# Editing an antibody Fv against ribosomal protein L29

The target was 50S ribosomal protein L29 from Acidobacteriota.

Target sequence: MAFMGGSAYAMANSLTDGYILPSPVNLKRLTTEELRELQFEVEKLLRDLRGIIPDQADSLALQKRNQRLMRLQQALSVIASFASLRARGRA

Starting Fv, with heavy (HC) and light (LC) chains each numbered sequentially: VH: QVQLLESGGKLVKPGGSLRLSCAASGFTLSSSSMIWIRQAPGKGLEWISYIFPGVNAAIYADSLMGRFTISRDNAKNSLYLQMNSLRTEDTAVYYCARVESSPGSGYYHYEYIGHWGQGTLVTVSS VL: DIVMTQSPLSLPVTPGEPASISCRSSQSLVNKYGDAYLEWYLQKPGQSPQLLIYLASNRFSGVPDRFSGSGSGTDFTLKISRVEAEDAGVYYCMQDLRLQGTFGGGTKVEIK

Predicted structure:
Amino acid sequence: MAFMGGSAYAMANSLTDGYILPSPVNLKRLTTEELRELQFEVEKLLRDLRGIIPDQADSLALQKRNQRLMRLQQALSVIASFASLRARGRA
Amino acid sequence: QVQLLESGGKLVKPGGSLRLSCAASGFTLSSSSMIWIRQAPGKGLEWISYIFPGVNAAIYADSLMGRFTISRDNAKNSLYLQMNSLRTEDTAVYYCARVESSPGSGYYHYEYIGHWGQGTLVTVSS
Amino acid sequence: DIVMTQSPLSLPVTPGEPASISCRSSQSLVNKYGDAYLEWYLQKPGQSPQLLIYLASNRFSGVPDRFSGSGSGTDFTLKISRVEAEDAGVYYCMQDLRLQGTFGGGTKVEIK
């Protein structure tokens, strides 16, 4: 198992909080099935996060949410691109 | 006020390619997540692809990976679906759809498929 | 993939009578806040689908109160307390737990 943090869930949370970056180096070690598992967990976290909007008067919470949204969207884009290349035999 | 109009559906031979268009009006397309959904004749609905607001990041149904590509052109306020290596199983009405948010109270807000186009028919047959 | 199974496939109903449609998911749709990512759509003949219910039990704006959704976890129900002629069409449940949605196979409601 190649997941950073020991599971797809743990790796997805580390991506959300910025402890690791989504990169081909970090993703190259994952199998096709592991990439699908990671994508699934990132999509769930992203879906949850988009559904929670802090009080508009709480600017710090809004800023943290926007940062996490940006990290998850970027991570998903990289993971999906890498999974697509792998499926076509290019990664 | 929000309108989505799909076009480009036609008869195509297996192995062929086709690009579908979705013209949006009443909102800025790049500000919303957008989805392609299809419905084979007499069959149910099938989610195909999702594109994020503001970026060209997208995801696809696992079974369709590599054959279809979603994109948008912000200047034309239009969404596209490029379909390659078409098969008879791809015969369907293709809908574009807009992800919308319900007004929330406090910390809870949700997203749903709020507006659908009329669809465009793609027929893949010899 | 999350598989969504609907029953019945076809539901003929006499106007004014109740109707009930079942939807089951292959895994729990409940998020960490206790809400279920389950939606109900109606596709009337010749029309695009329209949203009826979100988060398993909340009616979308403009949906009559004769429609109600219930359930949690993996088992969900859509009820129509008194079916009207305009309710004819195909009803779909959809999971929205991840960005990739999955629809049920549909339930065709026919007015007798």
């Amino acid at each position: 198992m190649a997941f950073m943090g020991g599971s797809a869930y743990a790796m997805a949370n580390s991506l959300t909080d910025g402890y690791i970056l989504p990169s081909p180096v970090n993703l190259k070690r994952l199998t096709t099935e592991e990439l699908r598992e990671l994508q699934f967990e990132v999509e769930k976290l992203l879906r949850d996060l988009r559904g929670i909007i802090p009080d508009q008067a709480d600017s710090l919470a809004l800023q943290k949410r926007n940062q996490r949204l940006m990290r998850l969207q970027q991570a998903l884009s990289v993971i999906a691109s890498f999974a697509s290349l792998r499926a076509r035999g290019r990664a | 006020q929000v309108q989505l109009l799909e076009s480009g559906g036609k008869l195509v031979k297996p192995g062929g390619s086709l690009r579908l268009s979705c013209a949006a009006s009443g909102f800025t397309l790049s500000s919303s997540s957008m989805i392609w959904i299809r419905q084979a004749p007499g069959k149910g609905l099938e989610w195909i692809s999702y594109i994020f607001p503001g970026v060209n990041a997208a995801i696809y149904a696992d079974s369709l990976m590599g054959r279809f590509t979603i994109s948008r052109d912000n200047a034309k306020n239009s969404l596209y679906l490029q379909m390659n290596s078409l098969r008879t199983e791809d015969t369907a009405v293709y809908y574009c759809a807009r992800v919308e948010s319900s007004p929330g109270s406090g910390y809870y807000h949700y997203e749903y498929i709020g507006h659908w186009g009329q669809g465009t028919l793609v027929t893949v047959s010899s | 993939d999350i598989v969504m199974t609907q029953s019945p496939l076809s539901l003929p109903v006499t106007p004014g009578e109740p109707a009930s449609i079942s939807c089951r998911s292959s895994q729990s749709l409940v998020n960490k806040y206790g809400d279920a990512y389950l939606e109900w759509y109606l596709q009337k003949p010749g029309q695009s689908p329209q949203l009826l219910i979100y988060l398993a039990s909340n009616r979308f704006s403009g949906v009559p109160d004769r429609f109600s959704g219930s359930g949690s976890g993996t088992d969900f129900t859509l009820k129509i307390s008194r079916v009207e002629a305009e309710d004819a069409g195909v009803y779909y449940c959809m999971q929205d737990l991840r960005l990739q949605g999955t629809f049920g196979g549909g339930t065709k409601v026919e007015i007798k």

All structures and binding changes were predicted computationally rather than measured.

## HC Y108->L, HC Y110->L, LC Y37->E and LC D96->R

Combining HC Y108->L and Y110->L with LC Y37->E and D96->R made the modelled interaction far weaker. In the parent (the best design so far), LC D96 formed a salt bridge with target R47, while LC Y37 lay against R47 and hydrogen-bonded to target D48. Both HC tyrosines only grazed the target. Reversing the charge beside R47 may have been costly, but the candidate could not be placed reliably, and no edit was isolated.

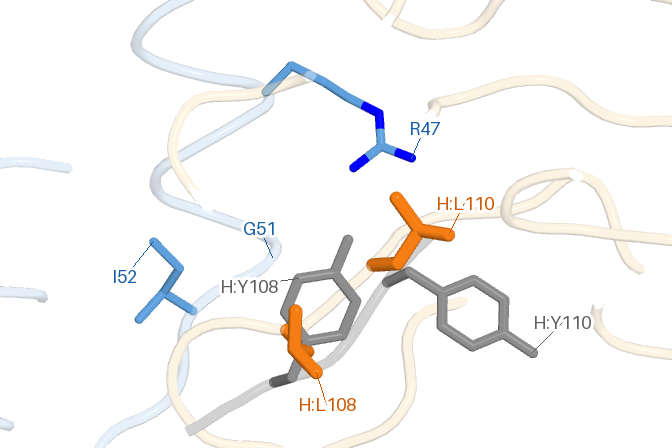
HC Y108->L and Y110->L are overlaid on the parent's pose, with old side chains gray, new ones orange, and target R47, G51 and I52 blue. Dashes in these pictures mark polar contacts in a single prediction; the text follows the consensus of the predictions, so the two can differ.

## HC H109->R

HC H109->R left predicted affinity about the same. Either residue at this CDR-H3 position rested against target I53 and made a backbone-to-backbone hydrogen bond with target G51, a bond that requires no particular side chain.

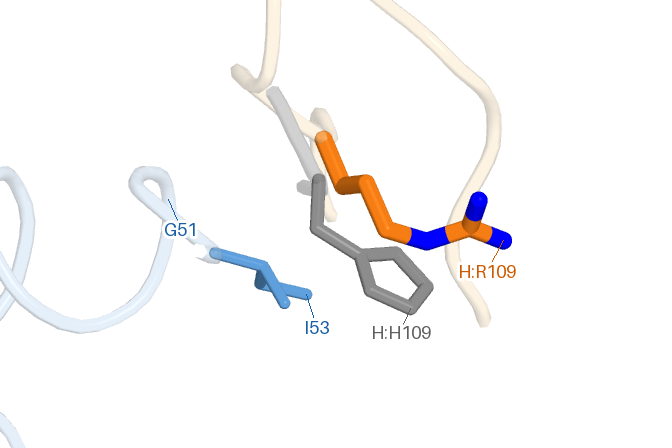
HC H109->R is shown with target G51 and I53.

## LC N31->S

The candidate carrying LC N31->S ranked level with the parent. Asparagine and serine alike only brushed target D48 from CDR-L1. New contacts elsewhere, including a hydrogen bond from HC Y50 to target R50, brought no evident benefit.

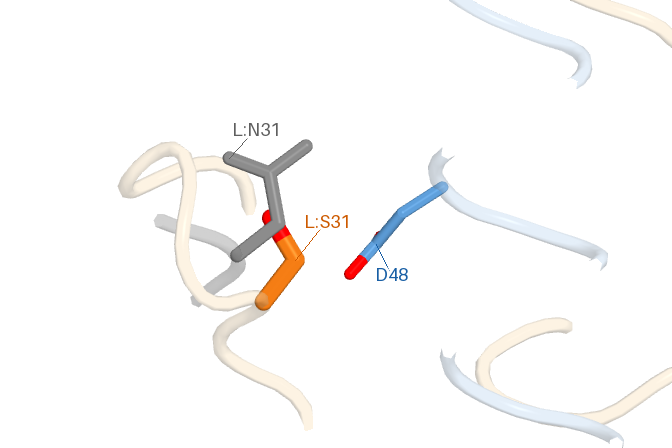
LC N31->S is shown beside target D48.

## HC I59->L, HC G106->A, LC Y33->T and LC R98->N

Together, HC I59->L, HC G106->A, LC Y33->T and LC R98->N were computed to be neutral, leaving the starting design as the parent. HC L59 preserved the contact with target L76, and HC A106 remained peripheral. LC T33 lost the tyrosine's contact with target I52. LC N98 still lay against target F40 and E43, with a hydrogen bond replacing the salt bridge to E43. Gains elsewhere may have offset the losses.

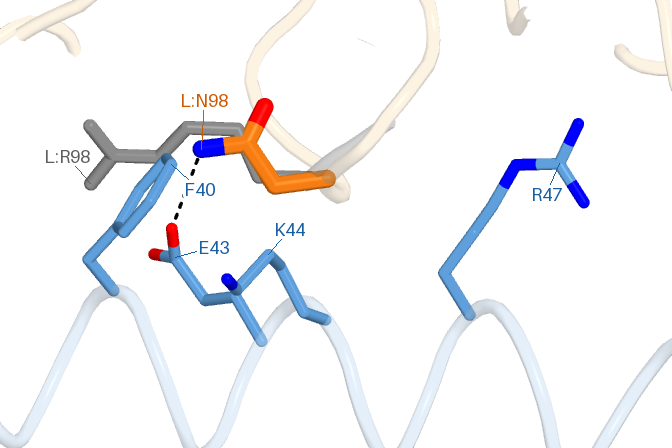
LC R98->N is shown with target F40, E43, K44 and R47.

## HC Y108->R

HC Y108->R raised predicted affinity and was carried forward. The arginine, like the tyrosine, hardly reached target G51, so its own contacts did not explain the gain. Elsewhere, HC E111 acquired a salt bridge with target R47 and LC Y37 lost its hydrogen bond to target D48, suggesting an indirect effect.

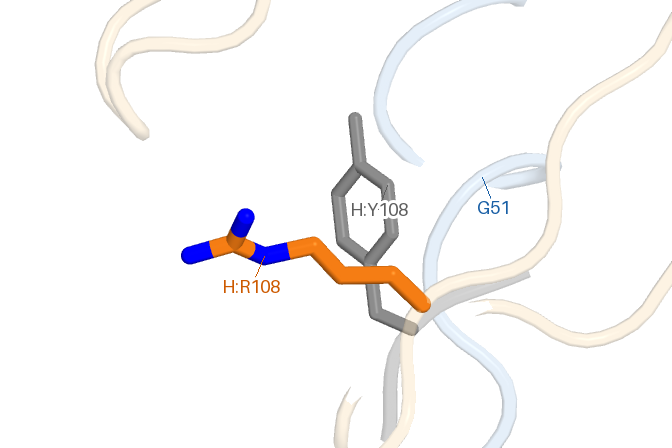
HC Y108->R is shown near target G51.

## LC R98->E

With LC R98->E, the Fv was predicted to bind far more weakly. The parent's CDR-L3 arginine lay against target F40 and paired with target E43. With the rest of this loop unchanged, glutamate may have been repelled by E43, although no dependable pose was available to confirm this.

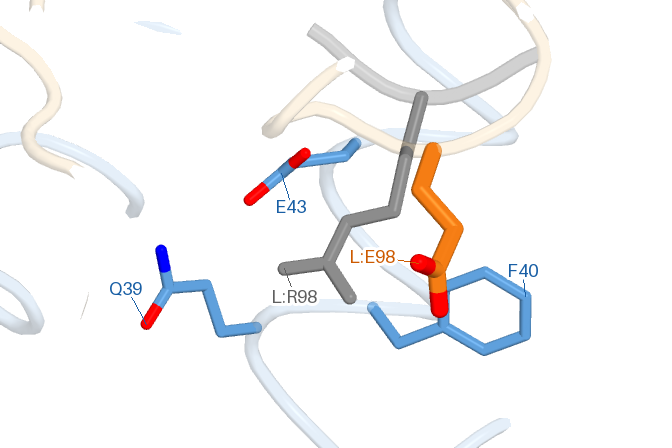
LC R98->E is overlaid on the parent's pose near target Q39, F40 and E43.

## LC L99->F

LC L99->F strengthened the modelled interaction and entered the parent. Leucine had contacted target L46 and made a backbone hydrogen bond to target E43. Phenylalanine kept both and also pressed against target E43, R47, R50 and L76. Its larger ring probably better filled the surface formed by the leucines and the aliphatic stems of the charged residues.

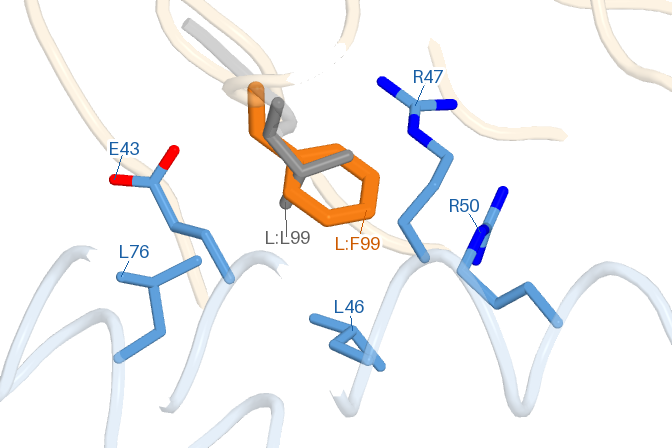
LC L99->F is shown among target E43, L46, R47, R50 and L76.

## HC Y50->K, LC Y37->F, LC D96->E and LC R98->Y

A candidate joining HC Y50->K to LC Y37->F, D96->E and R98->Y ranked far worse. In the parent, HC Y50 hydrogen-bonded to target R50, LC Y37 and LC D96 engaged target R47, and LC R98 paired with target E43. Lysine near R50 could have been repulsive, but with several sites altered and the pose uncertain, the cause remained open.

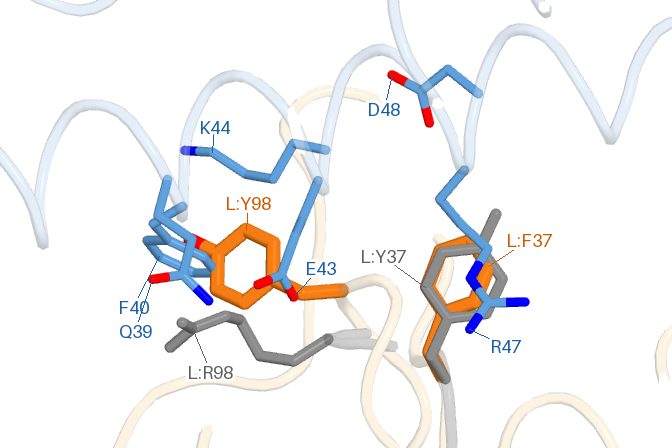
LC R98->Y and Y37->F are overlaid on the parent's pose with target Q39, F40, E43, K44, R47 and D48.

## HC F52->Y, LC K32->N, LC Y37->W and LC F99->Q

After HC F52->Y and LC K32->N, Y37->W and F99->Q, predicted affinity was much lower. The first three positions retained their contacts, and HC Y52 also reached target R50. LC Q99 hydrogen-bonded to target R47 but gave up the ring's contacts with target E43, L46, R50 and L76. That lost packing was a plausible cause, though it was not tested alone.

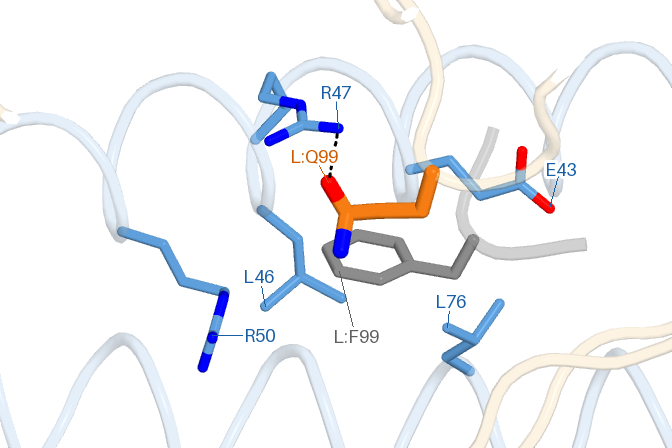
LC F99->Q is shown with target E43, L46, R47, R50 and L76.

## HC S33->R

HC S33->R was computed to be unfavorable. The small CDR-H1 serine had hydrogen-bonded to target R50, whereas arginine brought positive charge close to target R47 and R50. Repulsion and crowding probably contributed, and the hydrogen bonds made by HC Y50 and LC F99 also disappeared.

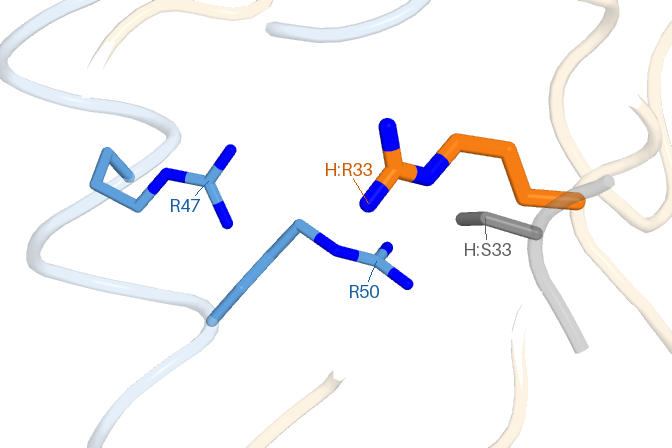
HC S33->R is shown beside target R47 and R50.

## HC Y107->F

HC Y107->F made little difference to the modelled interaction and was not retained. Phenylalanine no longer leaned on target I53, but kept the backbone hydrogen bond to it and the contacts with target P54 and D55. The hydroxyl therefore appeared dispensable.

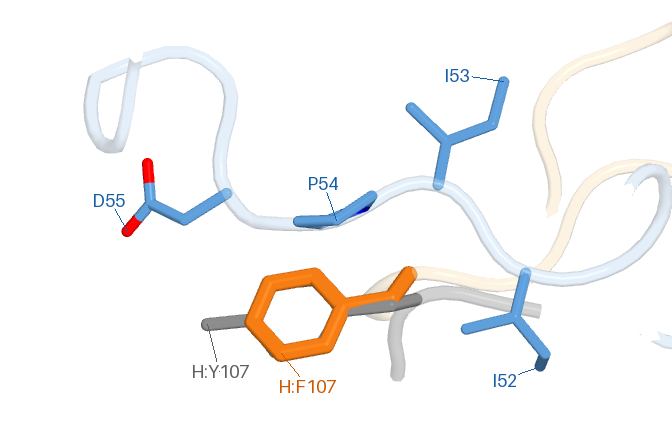
HC Y107->F is shown with target I52, I53, P54 and D55.

## HC P53->E, HC I59->L, HC H109->R and LC K32->S

The candidate with HC P53->E, I59->L and H109->R plus LC K32->S was predicted to bind more tightly and became the parent. In CDR-H2, HC E53 formed a salt bridge with target R50, which proline had only skimmed. HC L59 still met target L76, and LC S32 stayed marginal. HC R109 kept the histidine's contacts, although it lay near the like charge of target R65. The new salt bridge offered the simplest explanation, but the gain could be assigned only to the whole set.

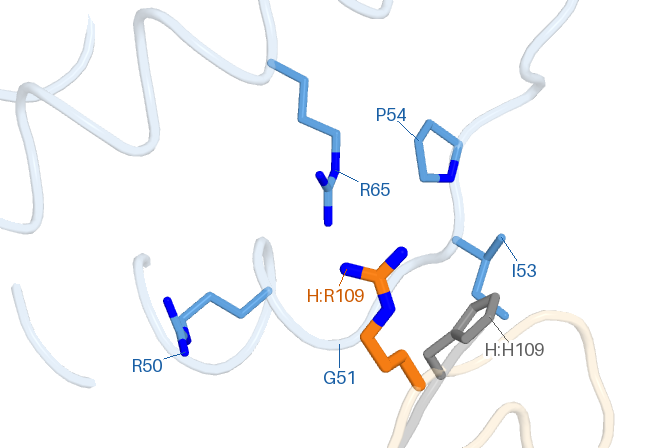
HC H109->R is shown with target R50, G51, I53, P54 and R65.

## HC V55->L, LC Y37->T, LC L97->Y and LC R98->E

HC V55->L with LC Y37->T, L97->Y and R98->E ranked about the same as the parent. HC L55 contacted target M70 but no longer target Q73, and LC T37 lost touch with target R47. LC Y97 and LC E98 both made backbone hydrogen bonds to R47, the latter having left target F40 and E43. The earlier penalty for this glutamate thus seemed to depend on context, perhaps on how the loop settled.

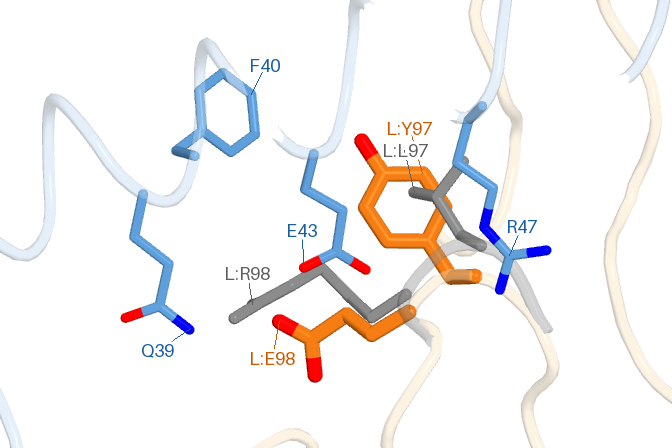
LC R98->E and L97->Y are shown with target Q39, F40, E43 and R47.

## LC R98->Q

LC R98->Q left predicted affinity essentially unchanged. Glutamine still touched target E43, without the salt bridge or the contact with target F40, and LC D96 lost its salt bridge to target R47. This parent apparently did not need a positive charge at LC 98.

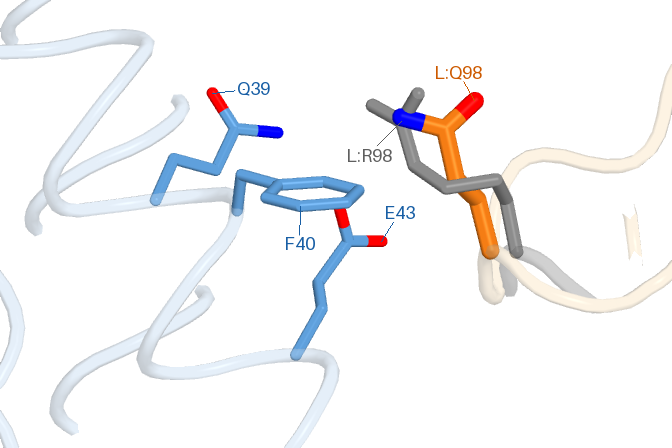
LC R98->Q is shown near target Q39, F40 and E43.

## HC L59->M, LC S32->A, LC Y33->F and LC Q100->E

Introducing HC L59->M with LC S32->A, Y33->F and Q100->E weakened the modelled interaction. HC M59 stayed on target L76, and LC F33 settled against target D48 and I52. LC A32 and LC E100 lost faint contacts with target D48 and E43, respectively, and the salt bridge between LC D96 and target R47 disappeared. Added negative charge near E43 may have mattered, but the contacts singled out no edit.

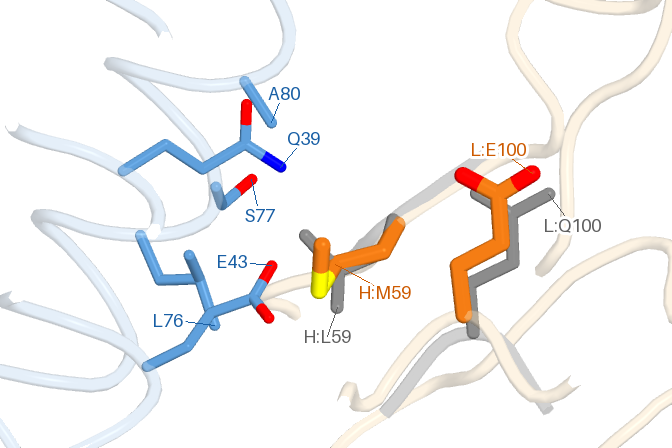
HC L59->M and LC Q100->E are shown with target Q39, E43, L76, S77 and A80.

## The final design and the target's preferences

The best design carried HC P53->E, I59->L, Y108->R and H109->R with LC K32->S and L99->F. It ranked far better than the start, and its interface was predicted with confidence.

Final sequence: VH: QVQLLESGGKLVKPGGSLRLSCAASGFTLSSSSMIWIRQAPGKGLEWISYIFEGVNAALYADSLMGRFTISRDNAKNSLYLQMNSLRTEDTAVYYCARVESSPGSGYRRYEYIGHWGQGTLVTVSS VL: DIVMTQSPLSLPVTPGEPASISCRSSQSLVNSYGDAYLEWYLQKPGQSPQLLIYLASNRFSGVPDRFSGSGSGTDFTLKISRVEAEDAGVYYCMQDLRFQGTFGGGTKVEIK

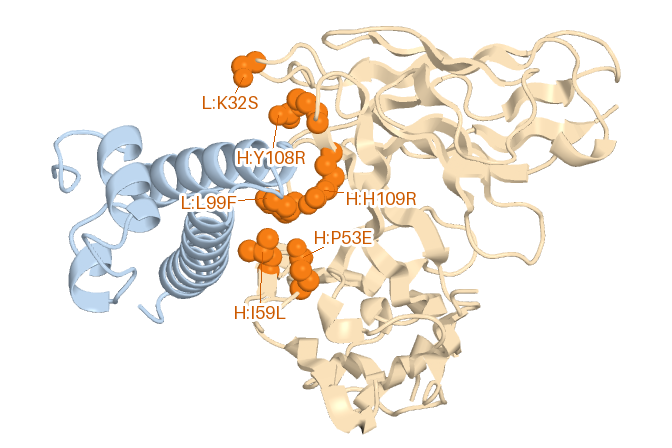
The final complex is shown with the target pale blue, the binder pale orange, and side chains that differ from the start as orange spheres.

The predictions favored acidic partners for target R47 and R50, supplied by HC E53, HC E111 and LC D96, with a small polar residue at HC 33. They also favored hydrophobic coverage around target L46 and L76, through an aromatic ring at LC 99 alongside HC F52 and an aliphatic residue at HC 59. HC 107 and 109 held target I53 and G51 through backbone bonds and tolerated the replacements tried, while arginine was preferred to tyrosine at HC 108.

The predictions argued against bulky positive residues facing target R47 and R50 and, less directly, against a polar replacement for LC F99. LC 98 accepted arginine or a neutral amide beside target E43, but glutamate was risky, being strongly unfavorable alone and tolerated only among other edits in a later parent.